Designing a minibinder against a bacterial GYD domain-containing protein

Let's begin with a histidine. It sits on a helix of our target, a bacterial GYD domain-containing protein, and its ring offers a binder both a flat surface and a hydrogen-bonding partner. The site around it spans helices, strands and loops, and is rich in polar and charged side chains.

Here is the target sequence: MPRGVILVDYTDQGRRAIKDSPNRAEASKAEAAKLGVQVKDLFFTPGGPHDAAMVVEAEGPEPIHKLMSSVQSLGNVKMKFIRAFSIEEMRKMV

The binder has 86 residues and meets the site with two helices. It starts as: SEEERGLAIVTEEFGKELRVLEARMADLRARIRNPSGGETREDLERQLREVQDQYQEAKENAKDGLRDVEQDARLERLERGLPPDA

Structure prediction before any mutation:
């Protein structure tokens, strides 16, 4: 079951309306649920190299990328998905 | 195959995003040529640069999405003892 991190950066549009950011995050979680993407955690990361991060799981990578495309098309954020592996999964790959 | 369907889904979804961003760039270019009241050329050009950056990132994300589908299929084959992608 693919697991990963979505790193989130605000666009200028998203930053201008930053007070909407918690509501936009809740809307993104609702969209994820419709697409079969489990949002395990979502954190805002001010002061870091990115503006937020989400830990996600899905039955395949396709729903994750569908979510990203849908959310990015609203113009408030840019997203990057990074596939992640547990310690045990890494043991099987090395 | 399941891998082929996944590649098609990712291609379609990123294609939709790319078309939206292309339309925004075309609109901004037209408005830069003919600004309406309250718009400055400087502000419109800043917006265009942001959308151009988003477009380039969307292209990179599409490549990553296709790679993720291929890697997921490869990992499933390895877990089942089947050969990796030919």
């Amino acid at each position: 079951m693919p697991r990963g991190v979505i790193l989130v950066d605000y666009t200028d549009q998203g930053r201008r309306a930053i007070k909407d950011s918690p509501n936009r995050a809740e809307a993104s979680k609702a969209e994820a649920a419709k697409l079969g993407v489990q949002v395990k955690d979502l954190f805002f990361t001010p002061g870091g190299p990115h503006d937020a991060a989400m830990v996600v799981e899905a039955e395949g990578p396709e729903p994750i990328h569908k979510l990203m495309s849908s959310v990015q098309s609203l113009g408030n954020v840019k997203m990057k998905f990074i596939r992640a592996f547990s310690i045990e999964e890494m043991r099987k790959m090395v | 195959s399941e891998e082929e369907r996944g590649l098609a889904i990712v291609t379609e979804e990123f294609g939709k995003e790319l078309r939206v961003l292309e339309a925004r760039m075309a609109d901004l270019r037209a408005r830069i040529r003919n600004p309406s009241g309250g718009e400055t050329r400087e502000d419109l050009e800043r917006q265009l640069r942001e959308v151009q950056d988003q477009y380039q990132e969307a292209k990179e994300n599409a490549k990553d999405g296709l790679r993720d589908v291929e890697q997921d299929a490869r990992l499933e084959r390895l877990e089942r003892g089947l050969p990796p992608d030919a």

That histidine is the target's His65. We compare each design with the working design, meaning the best one so far. All the structures and changes in binding come from computation, with nothing measured.

The first design changes the binder's glutamate 50 to tryptophan, and it is predicted to bind more weakly. Glu50, on the second helix, rests against the target's Thr11 and Asp12 and hydrogen bonds to the Asp12 backbone. The variant cannot be placed reliably, so we can only infer that a bulky ring suits this polar spot poorly.

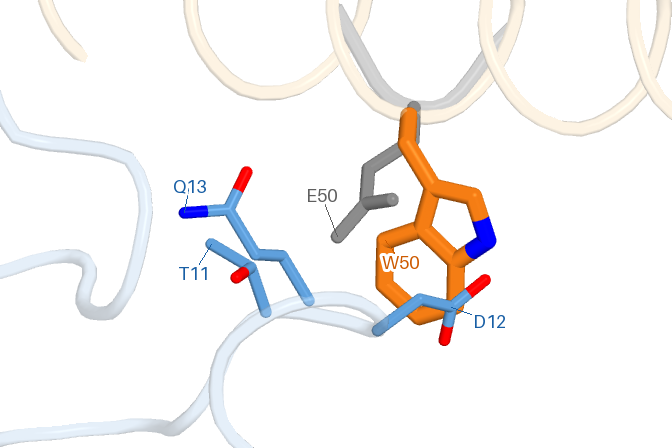
Glutamate 50 to tryptophan, overlaid on the earlier pose, with the old side chain gray, the new one orange, and target Thr11, Asp12 and Gln13 blue. Dashes in these pictures mark polar contacts in a single prediction; the discussion ignores those that don't recur across predictions.

On the binder's first helix, glutamate 17 to aspartate is disfavored by the calculation. Glu17 lies against the target's Gln72 and hydrogen bonds to it. Aspartate keeps the charge but is one carbon shorter, so reach may be the problem, although the new arrangement is too uncertain to tell. We stay with the starting design.

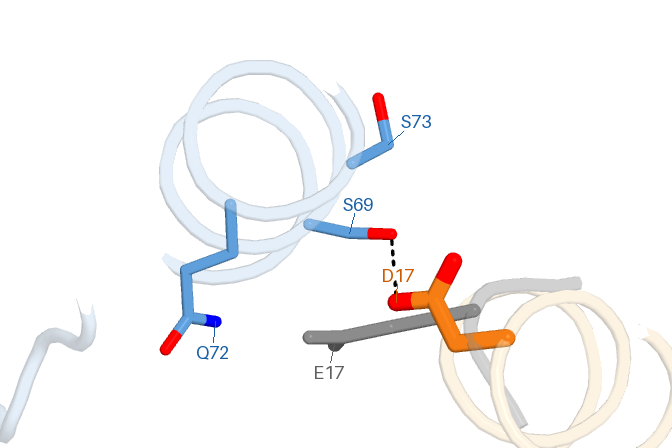
Glutamate 17 to aspartate, beside target Ser69, Gln72 and Ser73.

Now take glutamate 50 to aspartate together with glutamate 76 to arginine. This design is predicted to bind much more tightly. Asp50 hydrogen bonds to the target's backbone at both Asp12 and Gln13, though it remains near the negative charge of Asp12. Further along the second helix, Glu76 has no lasting partner, whereas Arg76 reaches the backbone of the target's Glu59. The binder's Arg46 also settles against the target's Arg16. Either substitution could account for the gain, and both enter the working design.

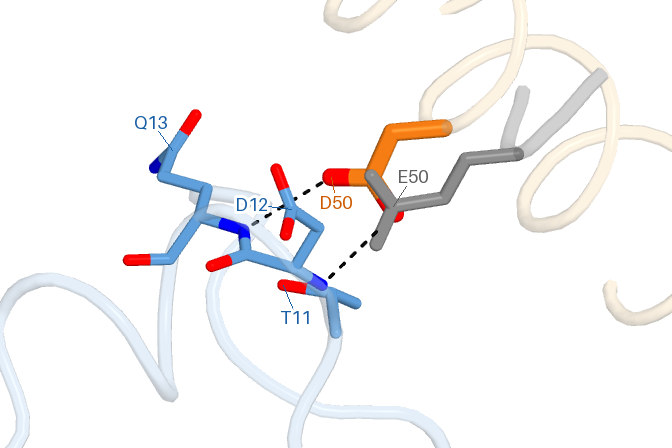
Glutamate 50 to aspartate, with target Thr11, Asp12 and Gln13.

Aspartate 68 to tyrosine, on the second helix, is predicted to be very harmful. Asp68 touches the target's His65 and forms a hydrogen bond with it. With tyrosine there is no dependable picture of the complex. Perhaps a small carboxylate fits beside the histidine where a large ring cannot.

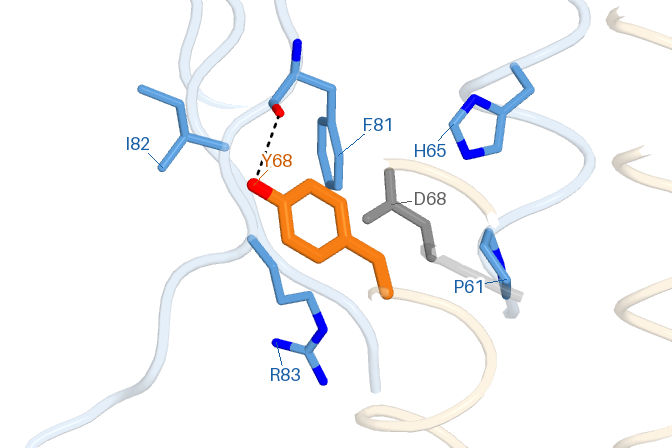
Aspartate 68 to tyrosine, among target Pro61, His65, Phe81 and Arg83.

Changing arginine 76 to lysine leaves predicted binding about the same. Arginine hydrogen bonds to the backbone of the target's Glu59, while lysine only grazes that residue. This particular bond therefore seems dispensable, at least when the positive charge stays. The working design keeps arginine.

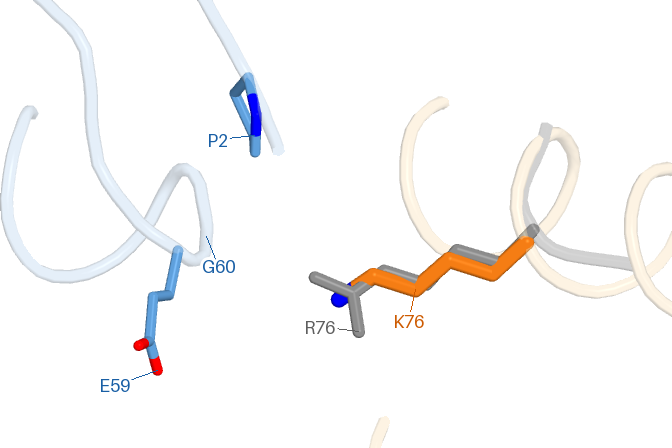
Arginine 76 to lysine, near target Pro2, Glu59 and Gly60.

Glutamate 60 to histidine is predicted to be harmless, with no real gain. From the second helix, Glu60 just brushes the target's Lys80, and histidine finds no consistent partner. There is apparently little to lose here, and we keep glutamate.

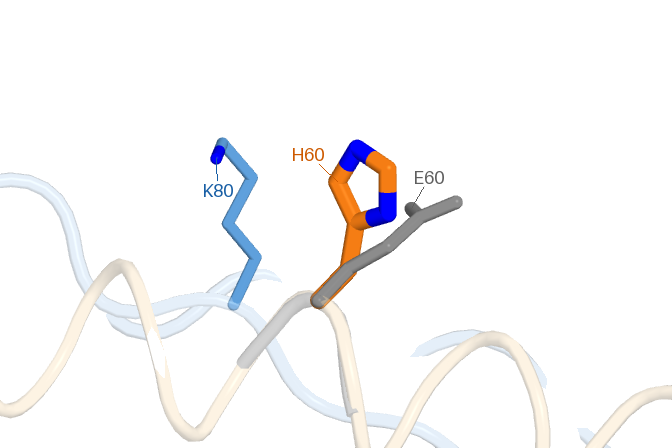
Glutamate 60 to histidine, with target Lys80.

The next design pairs phenylalanine 14 to leucine with aspartate 72 to isoleucine, and the calculation strongly disfavors it. In the working design, Phe14 leans on the target's His65, while Asp72 meets the target's Pro61 and forms a salt bridge with its Arg83. An aromatic ring and a charge disappear together, and the resulting pose is uncertain, so we cannot assign the loss to either.

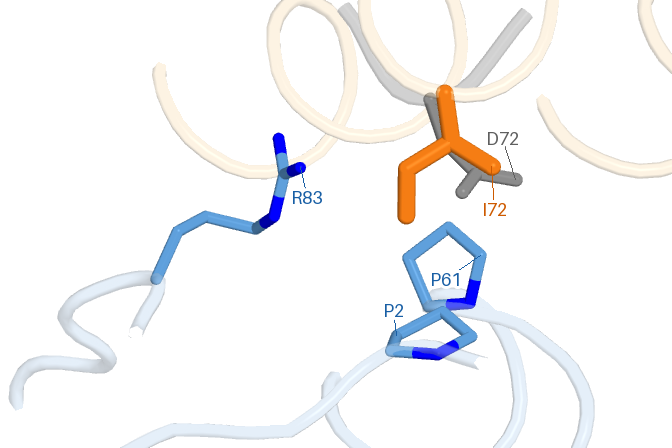
Aspartate 72 to isoleucine, beside target Pro2, Pro61 and Arg83.

Valine 10 to isoleucine, on the first helix, makes little difference to predicted binding. Valine touches the target's Glu62, and the longer isoleucine touches His65 instead. Elsewhere, the target's Arg16 trades contact with the binder's Arg46 for a salt bridge to its Asp43, and backbone hydrogen bonds are both gained and lost. These shifts may simply cancel. Valine stays.

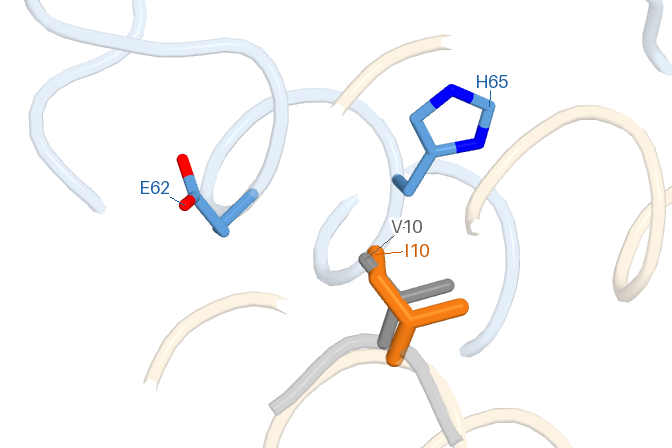
Valine 10 to isoleucine, with target Glu62 and His65.

A turn along that helix, phenylalanine 14 to tyrosine is predicted to be helpful. The ring still lies against the target's His65, but the side chain now also hydrogen bonds to it and touches the target's Ser69. Other contacts shift, with the binder's Asp68 giving up its packing against the histidine. The likely benefit is a hydroxyl that adds a polar bond while preserving the aromatic contact. Tyr14 joins the working design.

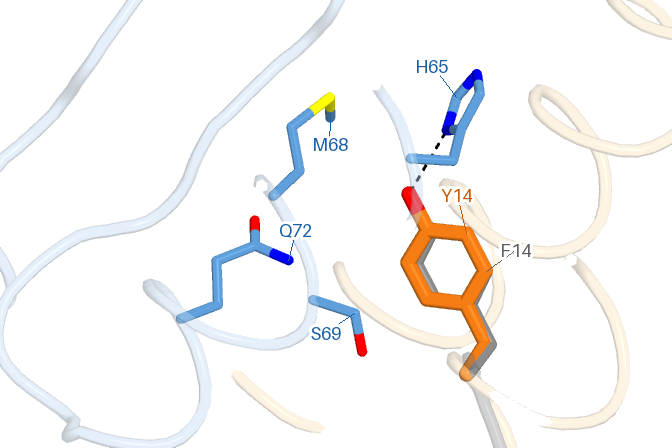
Phenylalanine 14 to tyrosine, among target His65, Met68, Ser69 and Gln72.

With glutamate 13 to leucine, the binder is predicted to bind more weakly. Glu13 lies along the target's Lys66 and makes a backbone hydrogen bond to its Ser69. Leucine touches both, and His65 too, but its neighbors suffer: the binder's Val10 leaves Glu62, Tyr14 leaves Ser69, and Glu17 loses its bond to Gln72 on the target. The added hydrophobic contact seems a poor trade for this, and for an acid beside a lysine.

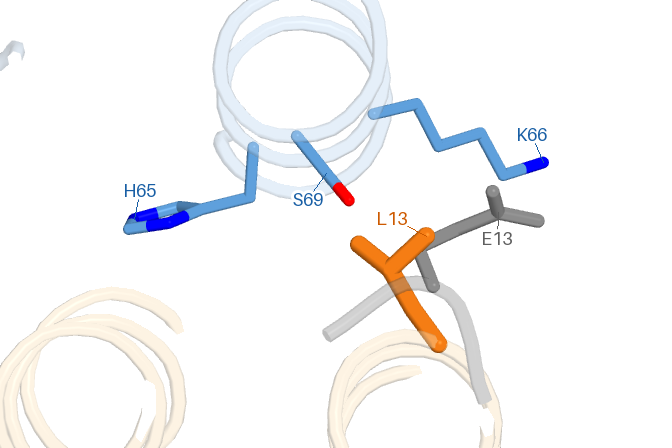
Glutamate 13 to leucine, facing target His65, Lys66 and Ser69.

Glycine 65 to aspartate, combined with aspartate 68 to phenylalanine, is strongly disfavored by the calculation. The binder's Gly65 scarcely reaches the target's His65, while Asp68 bonds to that histidine and nestles against the target's Pro61 and Phe81. The variant has no trustworthy pose. The result echoes tyrosine at position 68, but adding a side chain in place of glycine may also contribute.

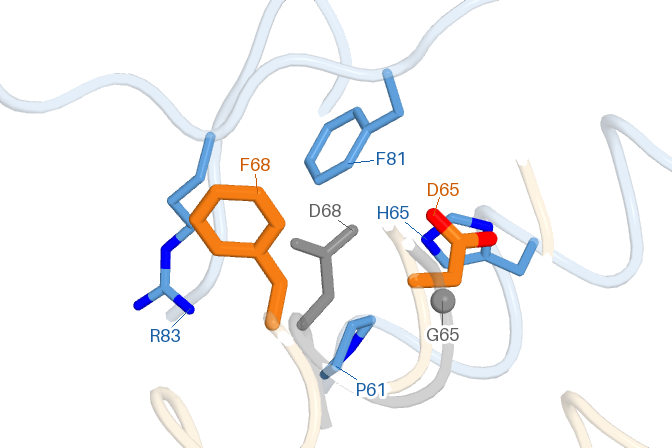
Aspartate 68 to phenylalanine and glycine 65 to aspartate, overlaid on the earlier pose, with target Pro61, His65, Phe81 and Arg83.

Next come glutamate 60 to tyrosine and leucine 75 to tryptophan, which together are predicted to be harmful. Tyr60, like the glutamate, only skims the target's Lys80. Trp75 keeps leucine's contact with the target's Phe85 and extends to its Met93. These contacts don't explain the decline, and neither substitution is kept.

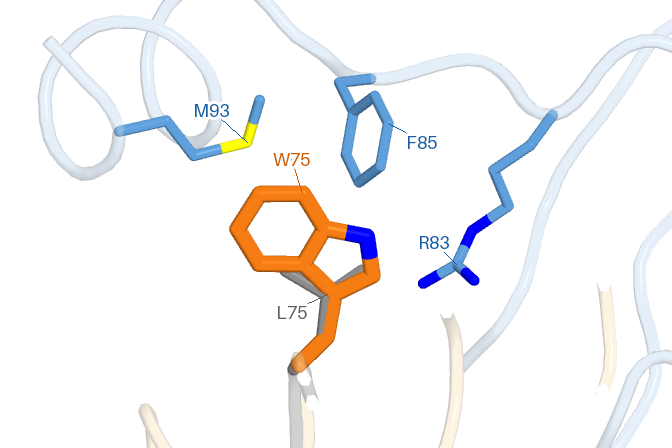
Leucine 75 to tryptophan, near target Arg83, Phe85 and Met93.

The calculation favors glutamate 57 to asparagine, on the second helix. Glu57 rests on the target's Lys78 and forms a salt bridge with its Lys80. Asparagine stays against Lys78 but hydrogen bonds to the target's Gln72 instead. The binder's Asp53 loses a salt bridge to Lys78 and its Asn61 a bond to Lys80, while Asp50 regains a bond to the target's Gln13 backbone. A well-placed neutral amide may be worth more here than charge pairing with flexible lysines. We carry Asn57 forward.

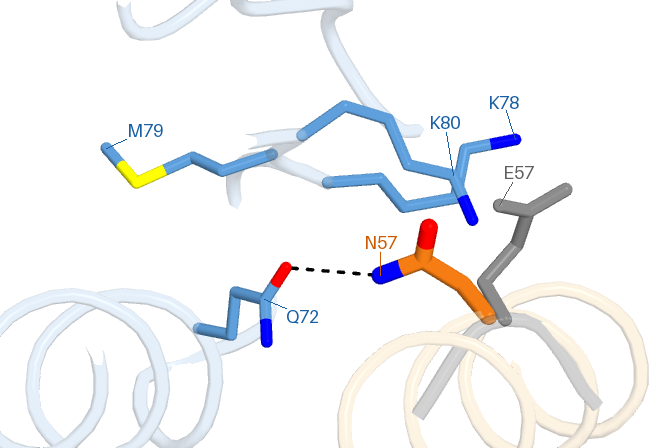
Glutamate 57 to asparagine, with target Gln72, Lys78, Met79 and Lys80.

A design with aspartate 68 to arginine is predicted to bind far more weakly. Arginine still lies against the target's Pro61 and Phe81, and reaches its Met1, but the hydrogen bond to His65 is gone. The binder's Asp72 also loses its salt bridge to the target's Arg83. As with the aromatic substitutions, a larger side chain seems unable to replace the short acid's bond to the histidine.

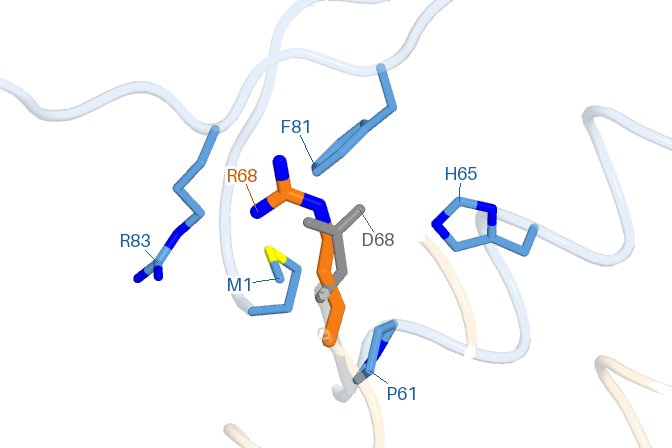
Aspartate 68 to arginine, among target Met1, Pro61, His65, Phe81 and Arg83.

Aspartate 72 to serine is predicted to be harmless, though no better. Serine keeps the contact with the target's Pro61 and gives up the salt bridge to its Arg83, while the binder's Arg76 loses its bond to the target's Glu59. So losing that bridge probably does not, by itself, explain the previous result. The working design retains aspartate.

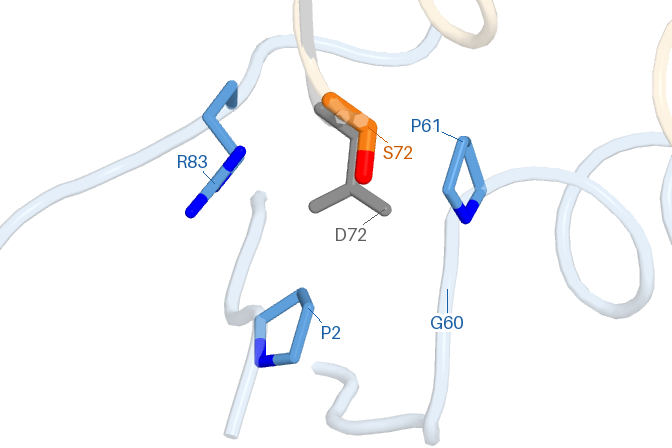
Aspartate 72 to serine, beside target Pro2, Gly60, Pro61 and Arg83.

Together, glutamate 17 to asparagine and asparagine 61 to glutamate are disfavored by the calculation. Glu17 hydrogen bonds to the target's Ser69 and Gln72, and Asn61 to the same Gln72 and the target's Met79 backbone. Afterwards, Asn17 merely touches the target's Ser73, and Glu61 its Lys80. The lost hydrogen bonds are a plausible cause, though we cannot separate the two substitutions.

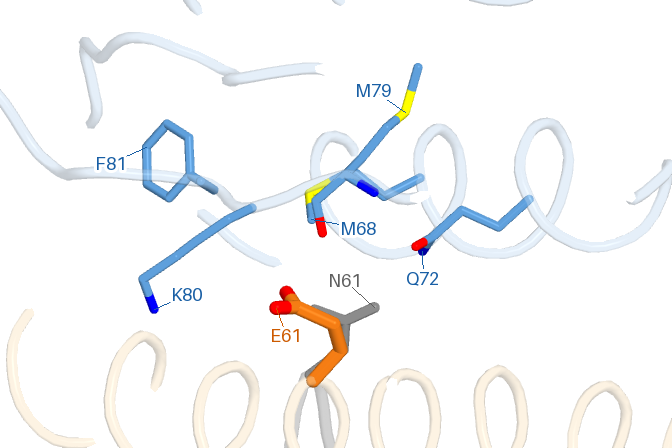
Asparagine 61 to glutamate, with target Met68, Gln72, Met79, Lys80 and Phe81.

Glycine 6 to tyrosine with aspartate 68 to leucine is predicted to be very harmful. Gly6, early in the first helix, hardly contacts the target's Glu62. Leucine is close to aspartate in shape but cannot make its hydrogen bond to the target's His65. That fits the other results at position 68, yet the complex is poorly defined, and the bulky Tyr6 could share the blame.

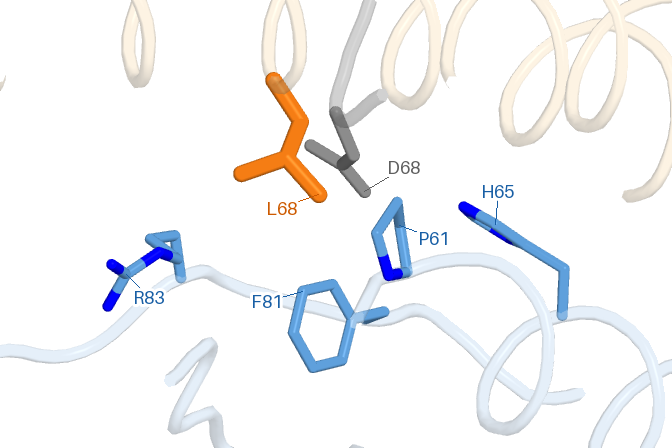
Aspartate 68 to leucine, near target Pro61, His65, Phe81 and Arg83.

The best design overall therefore carries phenylalanine 14 to tyrosine, glutamate 50 to aspartate, glutamate 57 to asparagine and glutamate 76 to arginine. It is predicted to bind much more tightly than the start, and its interface is modelled with confidence.

Its sequence is: SEEERGLAIVTEEYGKELRVLEARMADLRARIRNPSGGETREDLERQLRDVQDQYQNAKENAKDGLRDVEQDARLRRLERGLPPDA

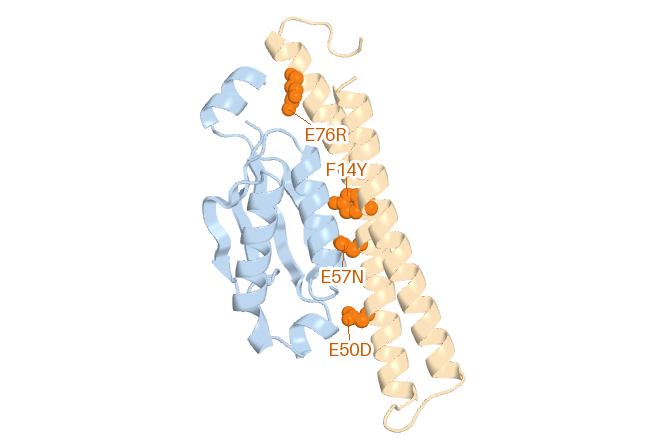
The whole final complex, with the target pale blue, the binder pale orange, and side chains that differ from the start as orange spheres.

So what does this target want? Around its His65, the predictions favor hydrogen-bonding partners: a tyrosine at binder position 14 and a short acid at 68. Around its Gln72, they favor a long acid at binder position 17 and asparagines at 57 and 61, although position 61 is never varied alone. Toward the ends of the interface, they favor aspartate at 50, against the target's backbone, together with a positive side chain at 76, where arginine and lysine do about equally well.

The predictions leave room in the binder for isoleucine at 10, histidine at 60 or serine at 72. They argue most strongly against replacing its Asp68, and also against shortening Glu17 or putting leucine at 13 or tryptophan at 50. On this surface, they favor polar side chains of suitable length over added hydrophobic bulk.